The starting design is a 73-residue minibinder that lays its first helix across a patch of helix, strand and loop on an archaeal nicotinamide-nucleotide adenylyltransferase, with its second helix supporting one edge. The structures and binding effects here are all model predictions, so experiments might show something different.

The target's sequence: MTRGLFIGRFQPFHLGHLNDIKNALKEVDELVIGVGSSDEKHTKENPFTVKERIEMMDLVLPNNDIQNYTVFPIPDFHDDKRWVEHIETLVPEFDLVYTGNKWTEKCFKKKYKVKKVKIIKGISSTIIRHKMIKNQDWKAIVPKETADYIKKINGVRRVKRINSKSK

The starting binder's sequence: MLKISKELFKKIKKRFKRVFQQKFGLIKFKIDQIKKGKNPEENIKELIDYIKDLLRYIYQFLVLAYFYFLQNQ

Here is the predicted structure of the unmutated complex.
Amino acid sequence: MTRGLFIGRFQPFHLGHLNDIKNALKEVDELVIGVGSSDEKHTKENPFTVKERIEMMDLVLPNNDIQNYTVFPIPDFHDDKRWVEHIETLVPEFDLVYTGNKWTEKCFKKKYKVKKVKIIKGISSTIIRHKMIKNQDWKAIVPKETADYIKKINGVRRVKRINSKSK
Amino acid sequence: MLKISKELFKKIKKRFKRVFQQKFGLIKFKIDQIKKGKNPEENIKELIDYIKDLLRYIYQFLVLAYFYFLQNQ
Repeated sequence: MTRGLFIGRFQPFHLGHLNDIKNALKEVDELVIGVGSSDEKHTKENPFTVKERIEMMDLVLPNNDIQNYTVFPIPDFHDDKRWVEHIETLVPEFDLVYTGNKWTEKCFKKKYKVKKVKIIKGISSTIIRHKMIKNQDWKAIVPKETADYIKKINGVRRVKRINSKSK
Repeated sequence: MLKISKELFKKIKKRFKRVFQQKFGLIKFKIDQIKKGKNPEENIKELIDYIKDLLRYIYQFLVLAYFYFLQNQ
């Protein structure tokens, strides 16, 4: 049995993330999904809590017939070497890492095989948050379940409020 | 009367294992934050909430498992 580790911030979870997870599961039997910056919340770059980000995935993935995953919080760490060791204490054992983040790749490639994930043009958490602020169609680039959940928690209002406070 | 197929119960067990691991992972995460001295009052309160949530989830599964095994006697 092969287990992959996929790390992202999921702020919010979007169609690019879903595609990356589907592709990883073509190669591995199970996927551990690490929520990076799990101790960050209610900021411009990290408006959603770790619990909210996990909920987004638990709403989307089963509806896409994906059941062979487990989501774990990963806190930030100021020491690159100790960050990988710390993650190893927080999540189940894994065989390889999937990431599109250069820093994450650098940290893990010393010990693990690292596979790069494909970046889909026009789809990113930053673009989605920007569209929320500008009242543009952000729902088109997230799964329906993500959109419905963000509406349920008044997430667009939260993102707008956070971004207006320093200006 | 609720009737749970053998195949449906296998799916329920698999989901329970996954969700249990996730909820326990959140508990470990909160313990780690408390050990680092981060917002201890808030984090202890959230830890208690996460423990209650895990226990509630276990209870719900045990009730369902009880009825599944009862129907198969």

On the first helix, binder R18 forms a salt bridge with target D58 and a hydrogen bond with target Y69. Binder Q22 links target D58 to the backbone of V71, binder L26 rests on target V50 and I54, and binder F29 covers target S38, D39, P73 and P75. Further along, binder D32 hydrogen-bonds to target H86, binder K38 pairs with target D39, and binder E42 and E46 share target K41.

Does binding rise after E46→K? No, it is predicted to fall sharply. The glutamate pairs with target K41, and with lysine in its place the binder has no dependable placement. Putting one positive charge beside another probably turns attraction into repulsion. The starting design remains the current lead.

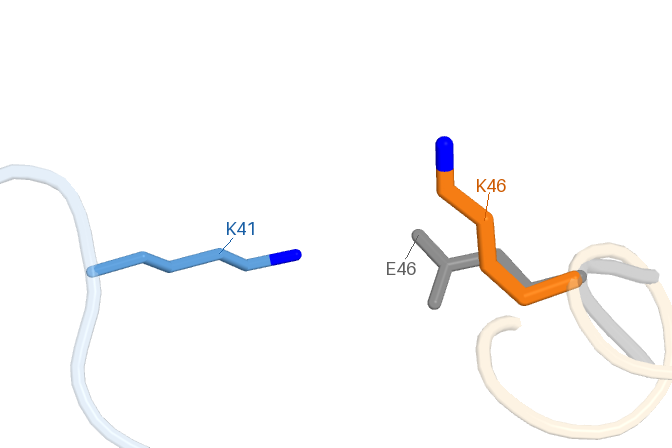
E46→K is overlaid on the earlier pose beside target K41, with the old side chain gray, the new one orange and the target blue. Dashes in these pictures mark polar contacts in a single prediction; the text goes by what most predictions agree on, which may be fewer bonds.

In what direction, if any, does Q22→N + K52→L + D53→S move binding? Steeply downward, by prediction. Binder N22 keeps the hydrogen bonds to target D58 and V71, while L52 and S53 contribute little contact. Binder R15 gains target P62 and N63, but binder R18 trades its bonds to target D58 and Y69 for one to the Q67 backbone. This trial cannot tell us which substitution is responsible.

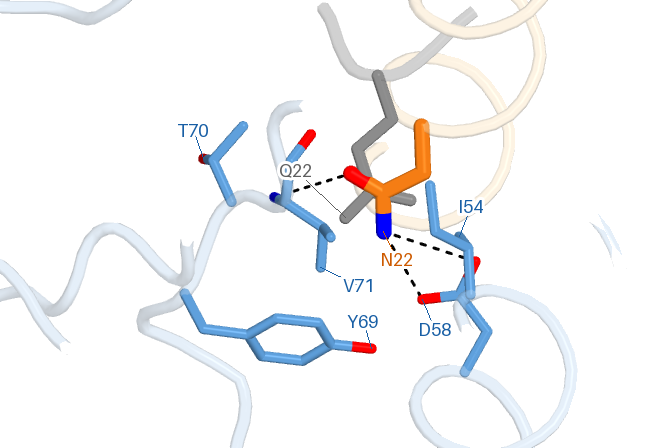
Q22→N is shown with target I54, D58, Y69, T70 and V71.

What does R18→A + K38→Q + Y50→R do to affinity? It greatly lowers the predicted affinity and leaves the pose uncertain. Alanine and glutamine cannot keep the salt bridges to target D58 and D39, and arginine puts positive charge where tyrosine grazes target K51. Any of these could contribute.

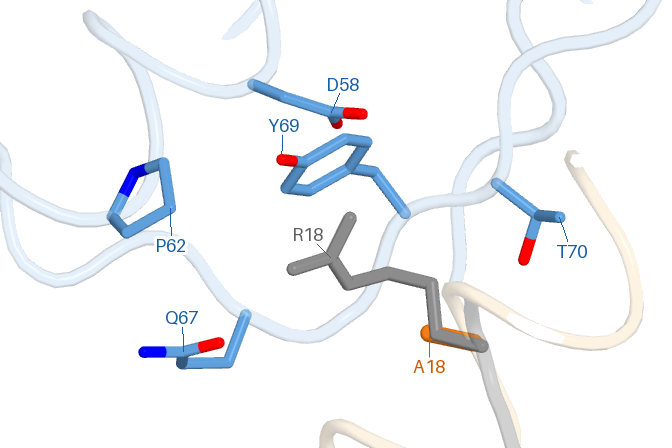
R18→A is overlaid on the earlier pose near target D58, Y69 and T70.

Does binding improve with Q22→T + F29→S + K38→N? No, modelled binding falls. Threonine holds the backbone of target V71 but misses D58, serine keeps only target P73 from the patch that phenylalanine covers, and asparagine gives up the bridge to target D39. The shorter side chains seem to surrender more than is recovered by new contacts from binder L26 and Q33.

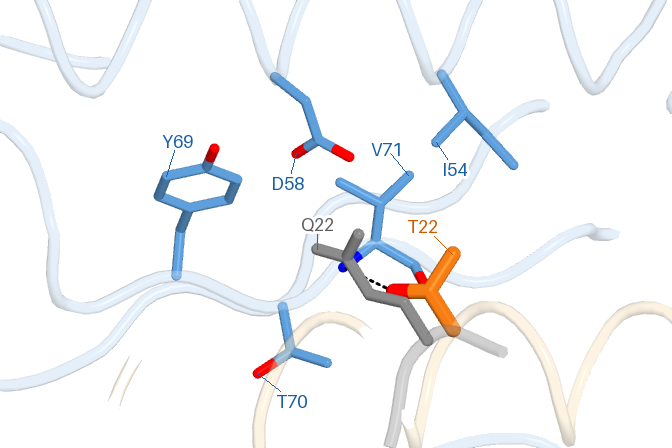
Q22→T is shown with target I54, D58 and V71.

Which way, if any, does G25→N + K30→G + E46→D move binding? Upward in the prediction, and all three substitutions pass into the current lead. Where glycine only skims the surface, binder N25 hydrogen-bonds to the backbone of target V71 and lies against F72. Binder position 30 has no lasting contact either way, and binder D46 keeps the bridge to target K41. Elsewhere, binder Q21 and L26 pick up target T70 and K51, while binder K38 lets go of target D39. An amide suits an exposed strand backbone, so N25 is a plausible cause, though it is not tested alone.

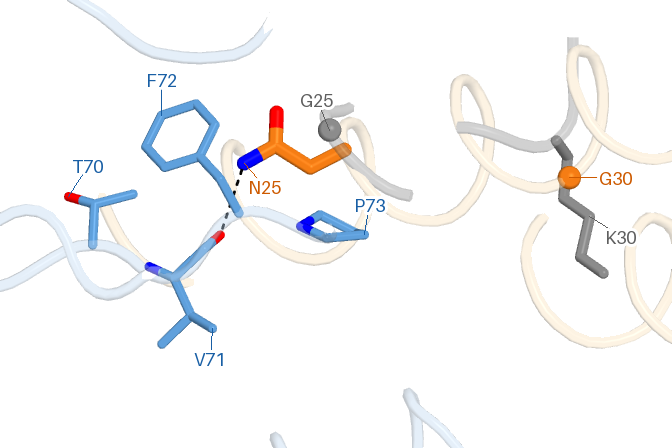
G25→N and K30→G are shown with target T70, V71, F72 and P73.

What happens to affinity with R18→Q? The computed affinity drops a long way. Glutamine bonds to the backbone of target Q67 and Y69, but loses arginine's bonds to their side chains, its bridge to D58 and its contact with T70. A shorter, neutral side chain apparently serves this site less well, even with binder R15 now reaching target Y69.

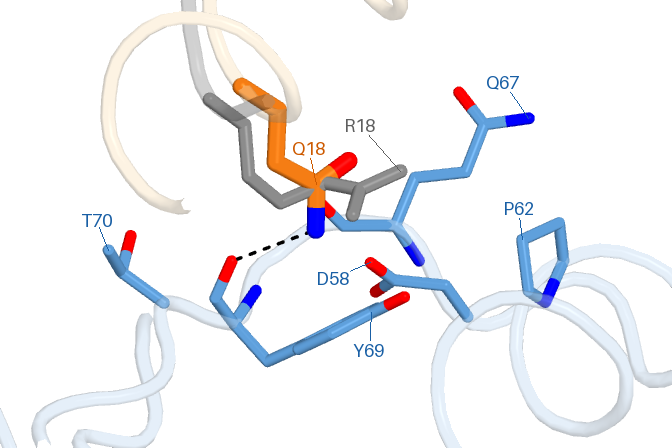
R18→Q is shown among target D58, Q67, Y69 and T70.

Is binding stronger after R18→P + D32→R + E42→L? No, it is expected to be far weaker, and the binder sits differently. Proline touches target P62 and Q67 without arginine's polar bonds, leucine cannot pair with target K41, and binder R32 finds no regular partner. Proline may also distort the helix, but its share of the loss is unknown.

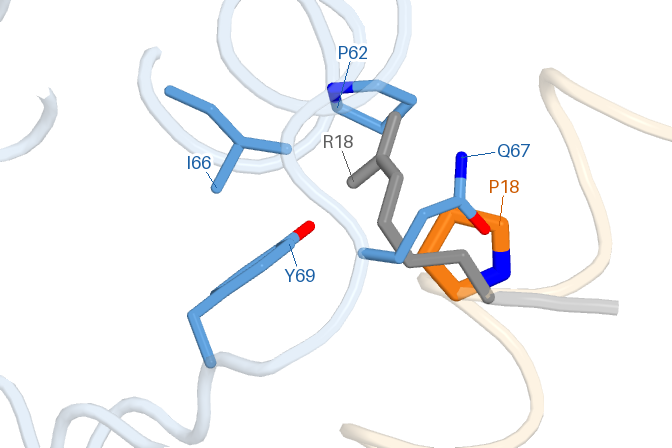
R18→P is shown near target P62, Q67 and Y69, with the old binder overlaid on the new pose.

In what direction, if any, does R18→M take binding? Downward, the model says. Methionine lies against target P62, Q67 and Y69 but makes none of arginine's polar bonds, and binder Q22 slips off target T70. The loss is milder than with glutamine, perhaps because a long, flexible, nonpolar chain still covers this surface usefully.

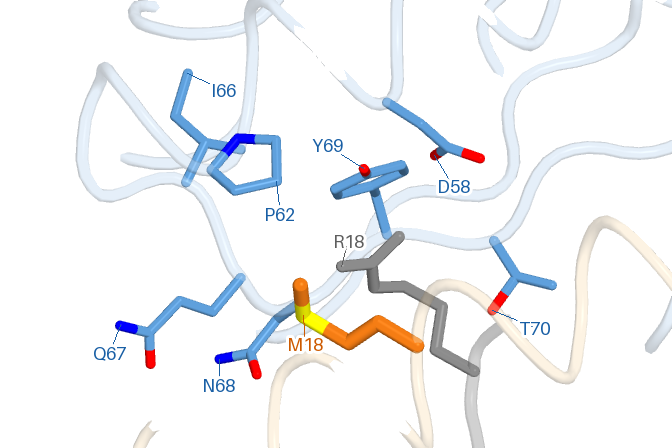
R18→M is shown with target D58, P62, Q67 and Y69.

What does R18→E do to affinity? It lowers the predicted affinity severely, and no reliable pose emerges. Arginine pairs with target D58 in the current lead, so glutamate probably sets acid against acid while also giving up reach along the target's strand.

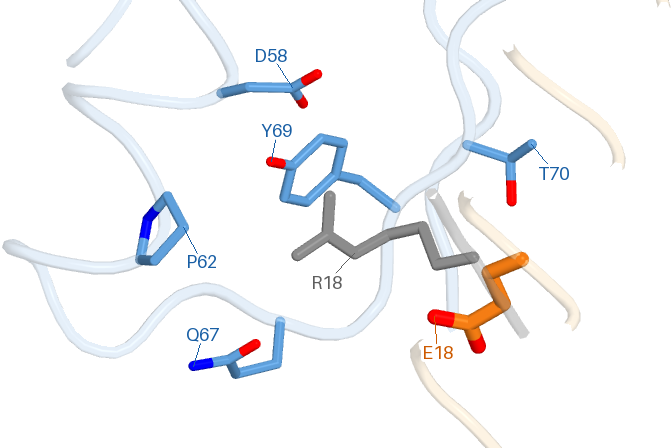
R18→E is shown with target D58, Q67, Y69 and T70.

Does binding rise after K14→L? No, it stays about flat in the model. Neither side chain keeps in touch with the target, which may explain why removing the charge matters so little. The current lead keeps its lysine.

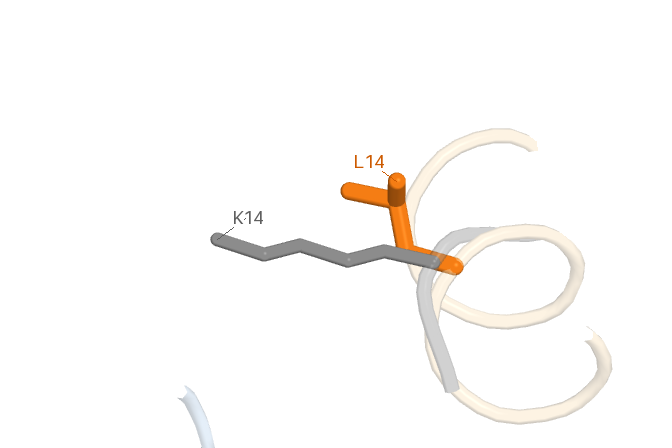
K14→L is shown on the binder, with no target residue near enough to draw.

Which way, if any, does R18→K + N25→D + F29→Y shift binding? Far downward by prediction, with no trustworthy placement. Lysine keeps arginine's charge but lacks its broad hydrogen-bonding head, aspartate cannot donate a hydrogen bond to the backbone of target V71, and tyrosine adds a hydroxyl to the ring lying on target P73 and P75. These possible costs cannot be separated.

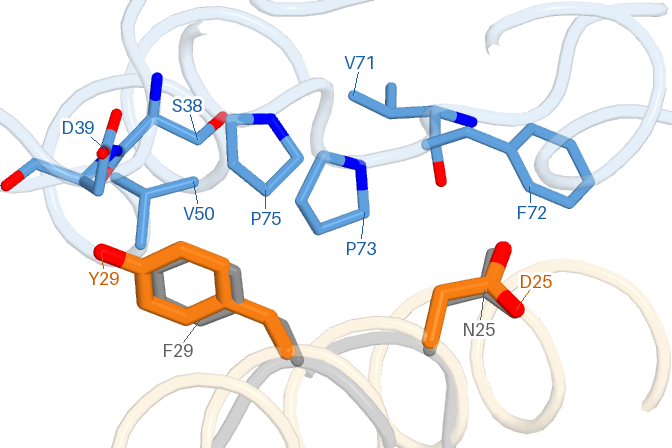
F29→Y and N25→D are overlaid on the earlier pose near target D39, V71, F72 and P73.

What does Q22→N do to affinity on its own? It raises the predicted affinity, and this variant becomes the current lead. Asparagine keeps both hydrogen bonds, to target D58 and the V71 backbone, and now nestles against D58 instead of T70. Binder K14 and R15 gain contacts with target Q67 and N63. Binder R18 gains the backbone of target Y69 while losing its D58 bridge and its bonds to the Q67 and Y69 side chains, so that bridge appears dispensable here.

The shorter amide may let the helix settle more snugly. The earlier loss with Q22→N + K52→L + D53→S therefore probably reflects the accompanying substitutions or the different background.

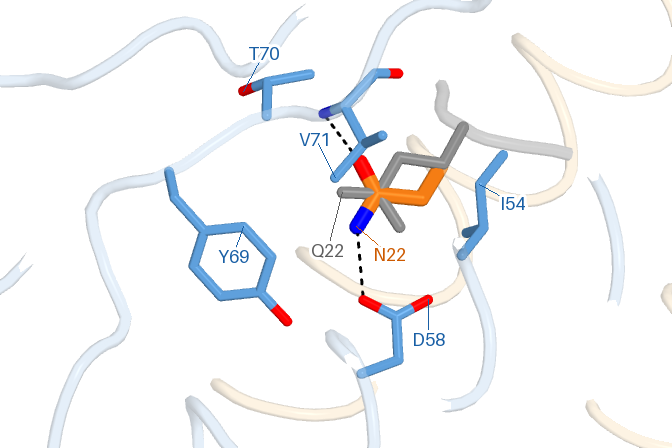
Q22→N is shown beside target I54, D58, T70 and V71.

Does binding increase with R18→Y? No, computed binding falls. Tyrosine leans on target Q67 and N68 but loses the hydrogen bonds to T70 and the backbone of Q67 and Y69. Binder K11 and N22 gain contacts, while binder L26 leaves target I54. Like methionine, the ring seems to replace only part of what arginine provides.

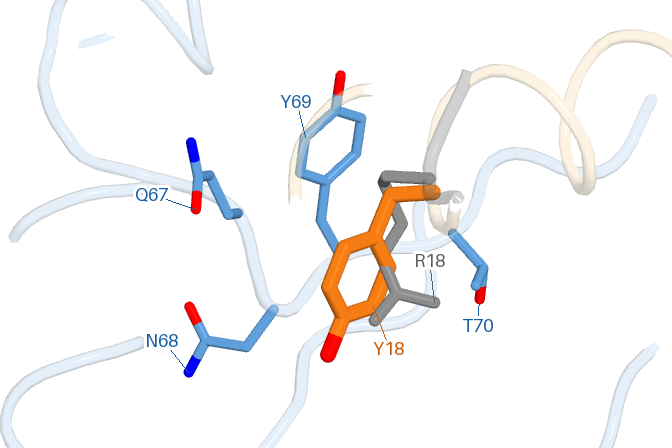
R18→Y is shown with target Q67, N68, Y69 and T70.

In what direction, if any, does R15→K move binding? In neither; predicted binding stays about where it is, and arginine is retained. Lysine still rests on target P62 but loses the hydrogen bonds to N63 and the D58 backbone, and binder R56 comes near the like charge of target K51. The contacts do not explain why this costs so little.

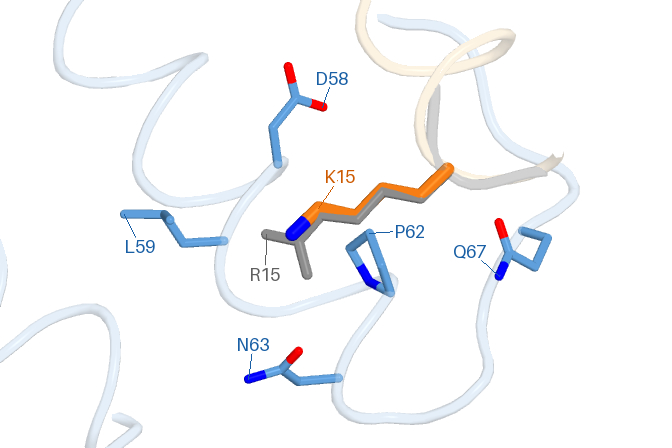
R15→K is shown with target D58, P62 and N63.

How does R15→G + F29→R + E42→R affect affinity? It lowers the modelled affinity and changes the pose. Glycine only brushes target P62, binder R29 leaves the phenylalanine's patch for target M1, and binder R42 exchanges target K41 for E88, V91 and E93. Losing an aromatic anchor, a charge pair and hydrogen bonds together plausibly unseats the binder.

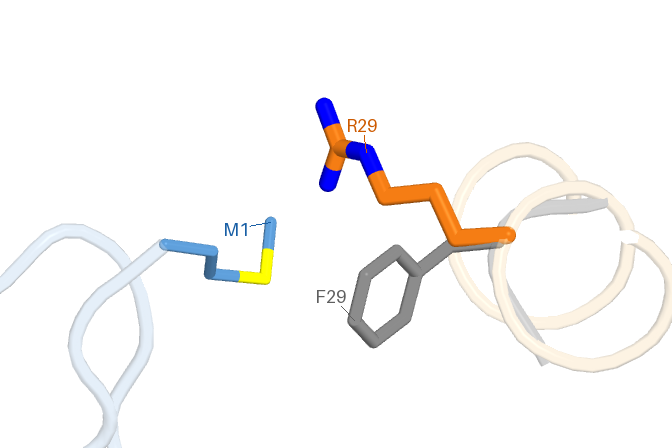
F29→R is shown near target M1, with the old binder overlaid on the new pose.

Does binding rise after K14→R? No, it is expected to stay roughly level, so the current lead is unchanged. Lysine lies against target Q67, whereas arginine hardly reaches it. Together with the earlier leucine result, this suggests a tolerant position at the rim.

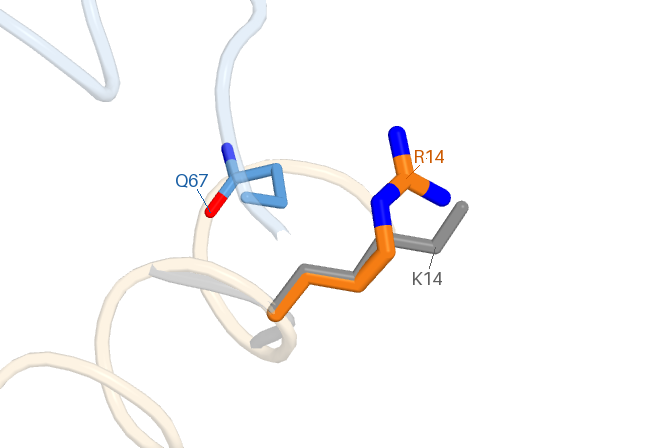
K14→R is shown beside target Q67.

Which way, if any, does K14→L + N25→D + F29→W move binding? Sharply downward in the prediction, leaving no convincing pose. Leucine replaces a lysine that touches target Q67, though it is neutral alone in an earlier background. Suspicion falls more on aspartate, which cannot donate to the backbone of target V71, and tryptophan, which may crowd the patch around target P73. Neither is isolated.

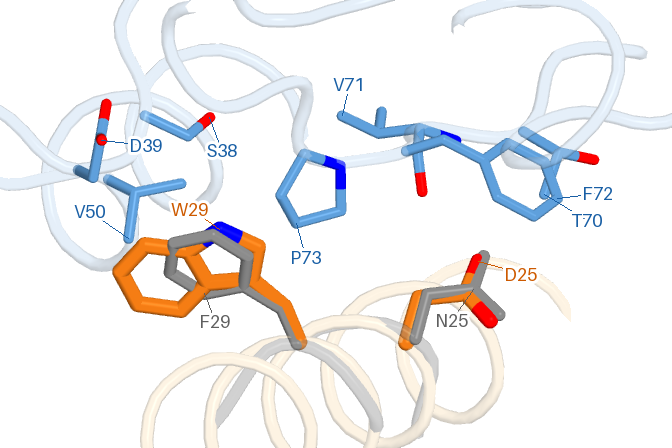
F29→W and N25→D are overlaid on the earlier pose near target V50, V71, F72 and P73.

The best design overall carries Q22→N + G25→N + K30→G + E46→D. It is predicted to bind far better than the start, with a confidently modelled interface.

Its sequence: MLKISKELFKKIKKRFKRVFQNKFNLIKFGIDQIKKGKNPEENIKDLIDYIKDLLRYIYQFLVLAYFYFLQNQ

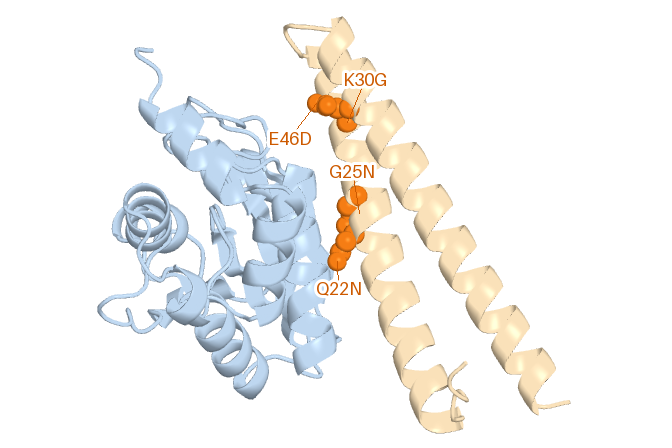
The whole final complex is shown with the target pale blue, the binder pale orange and the side chains that differ from the start as orange spheres.

So what does this target want from a binder? The predictions favor a helix that offers hydrogen bonds to the target's backbone from Q67 to V71. That means arginine at binder position 18, where every replacement tried fares worse, and asparagine at 22 to span target D58 and V71. Asparagine at 25 also looks useful, although its evidence comes from combined substitutions. Beside this polar row, binder L26 and F29 supply nonpolar cover for target V50, I54, P73 and P75. On the second helix, acids at 42 and 46 meet target K41, and binder D49 pairs with target K51.

Binder position 14 tolerates change, and 15 accepts lysine. The predictions disfavor reversing the charge at binder 18 or 46 and, less certainly because they come only in combinations, placing an acid at 25 or replacing the phenylalanine at 29.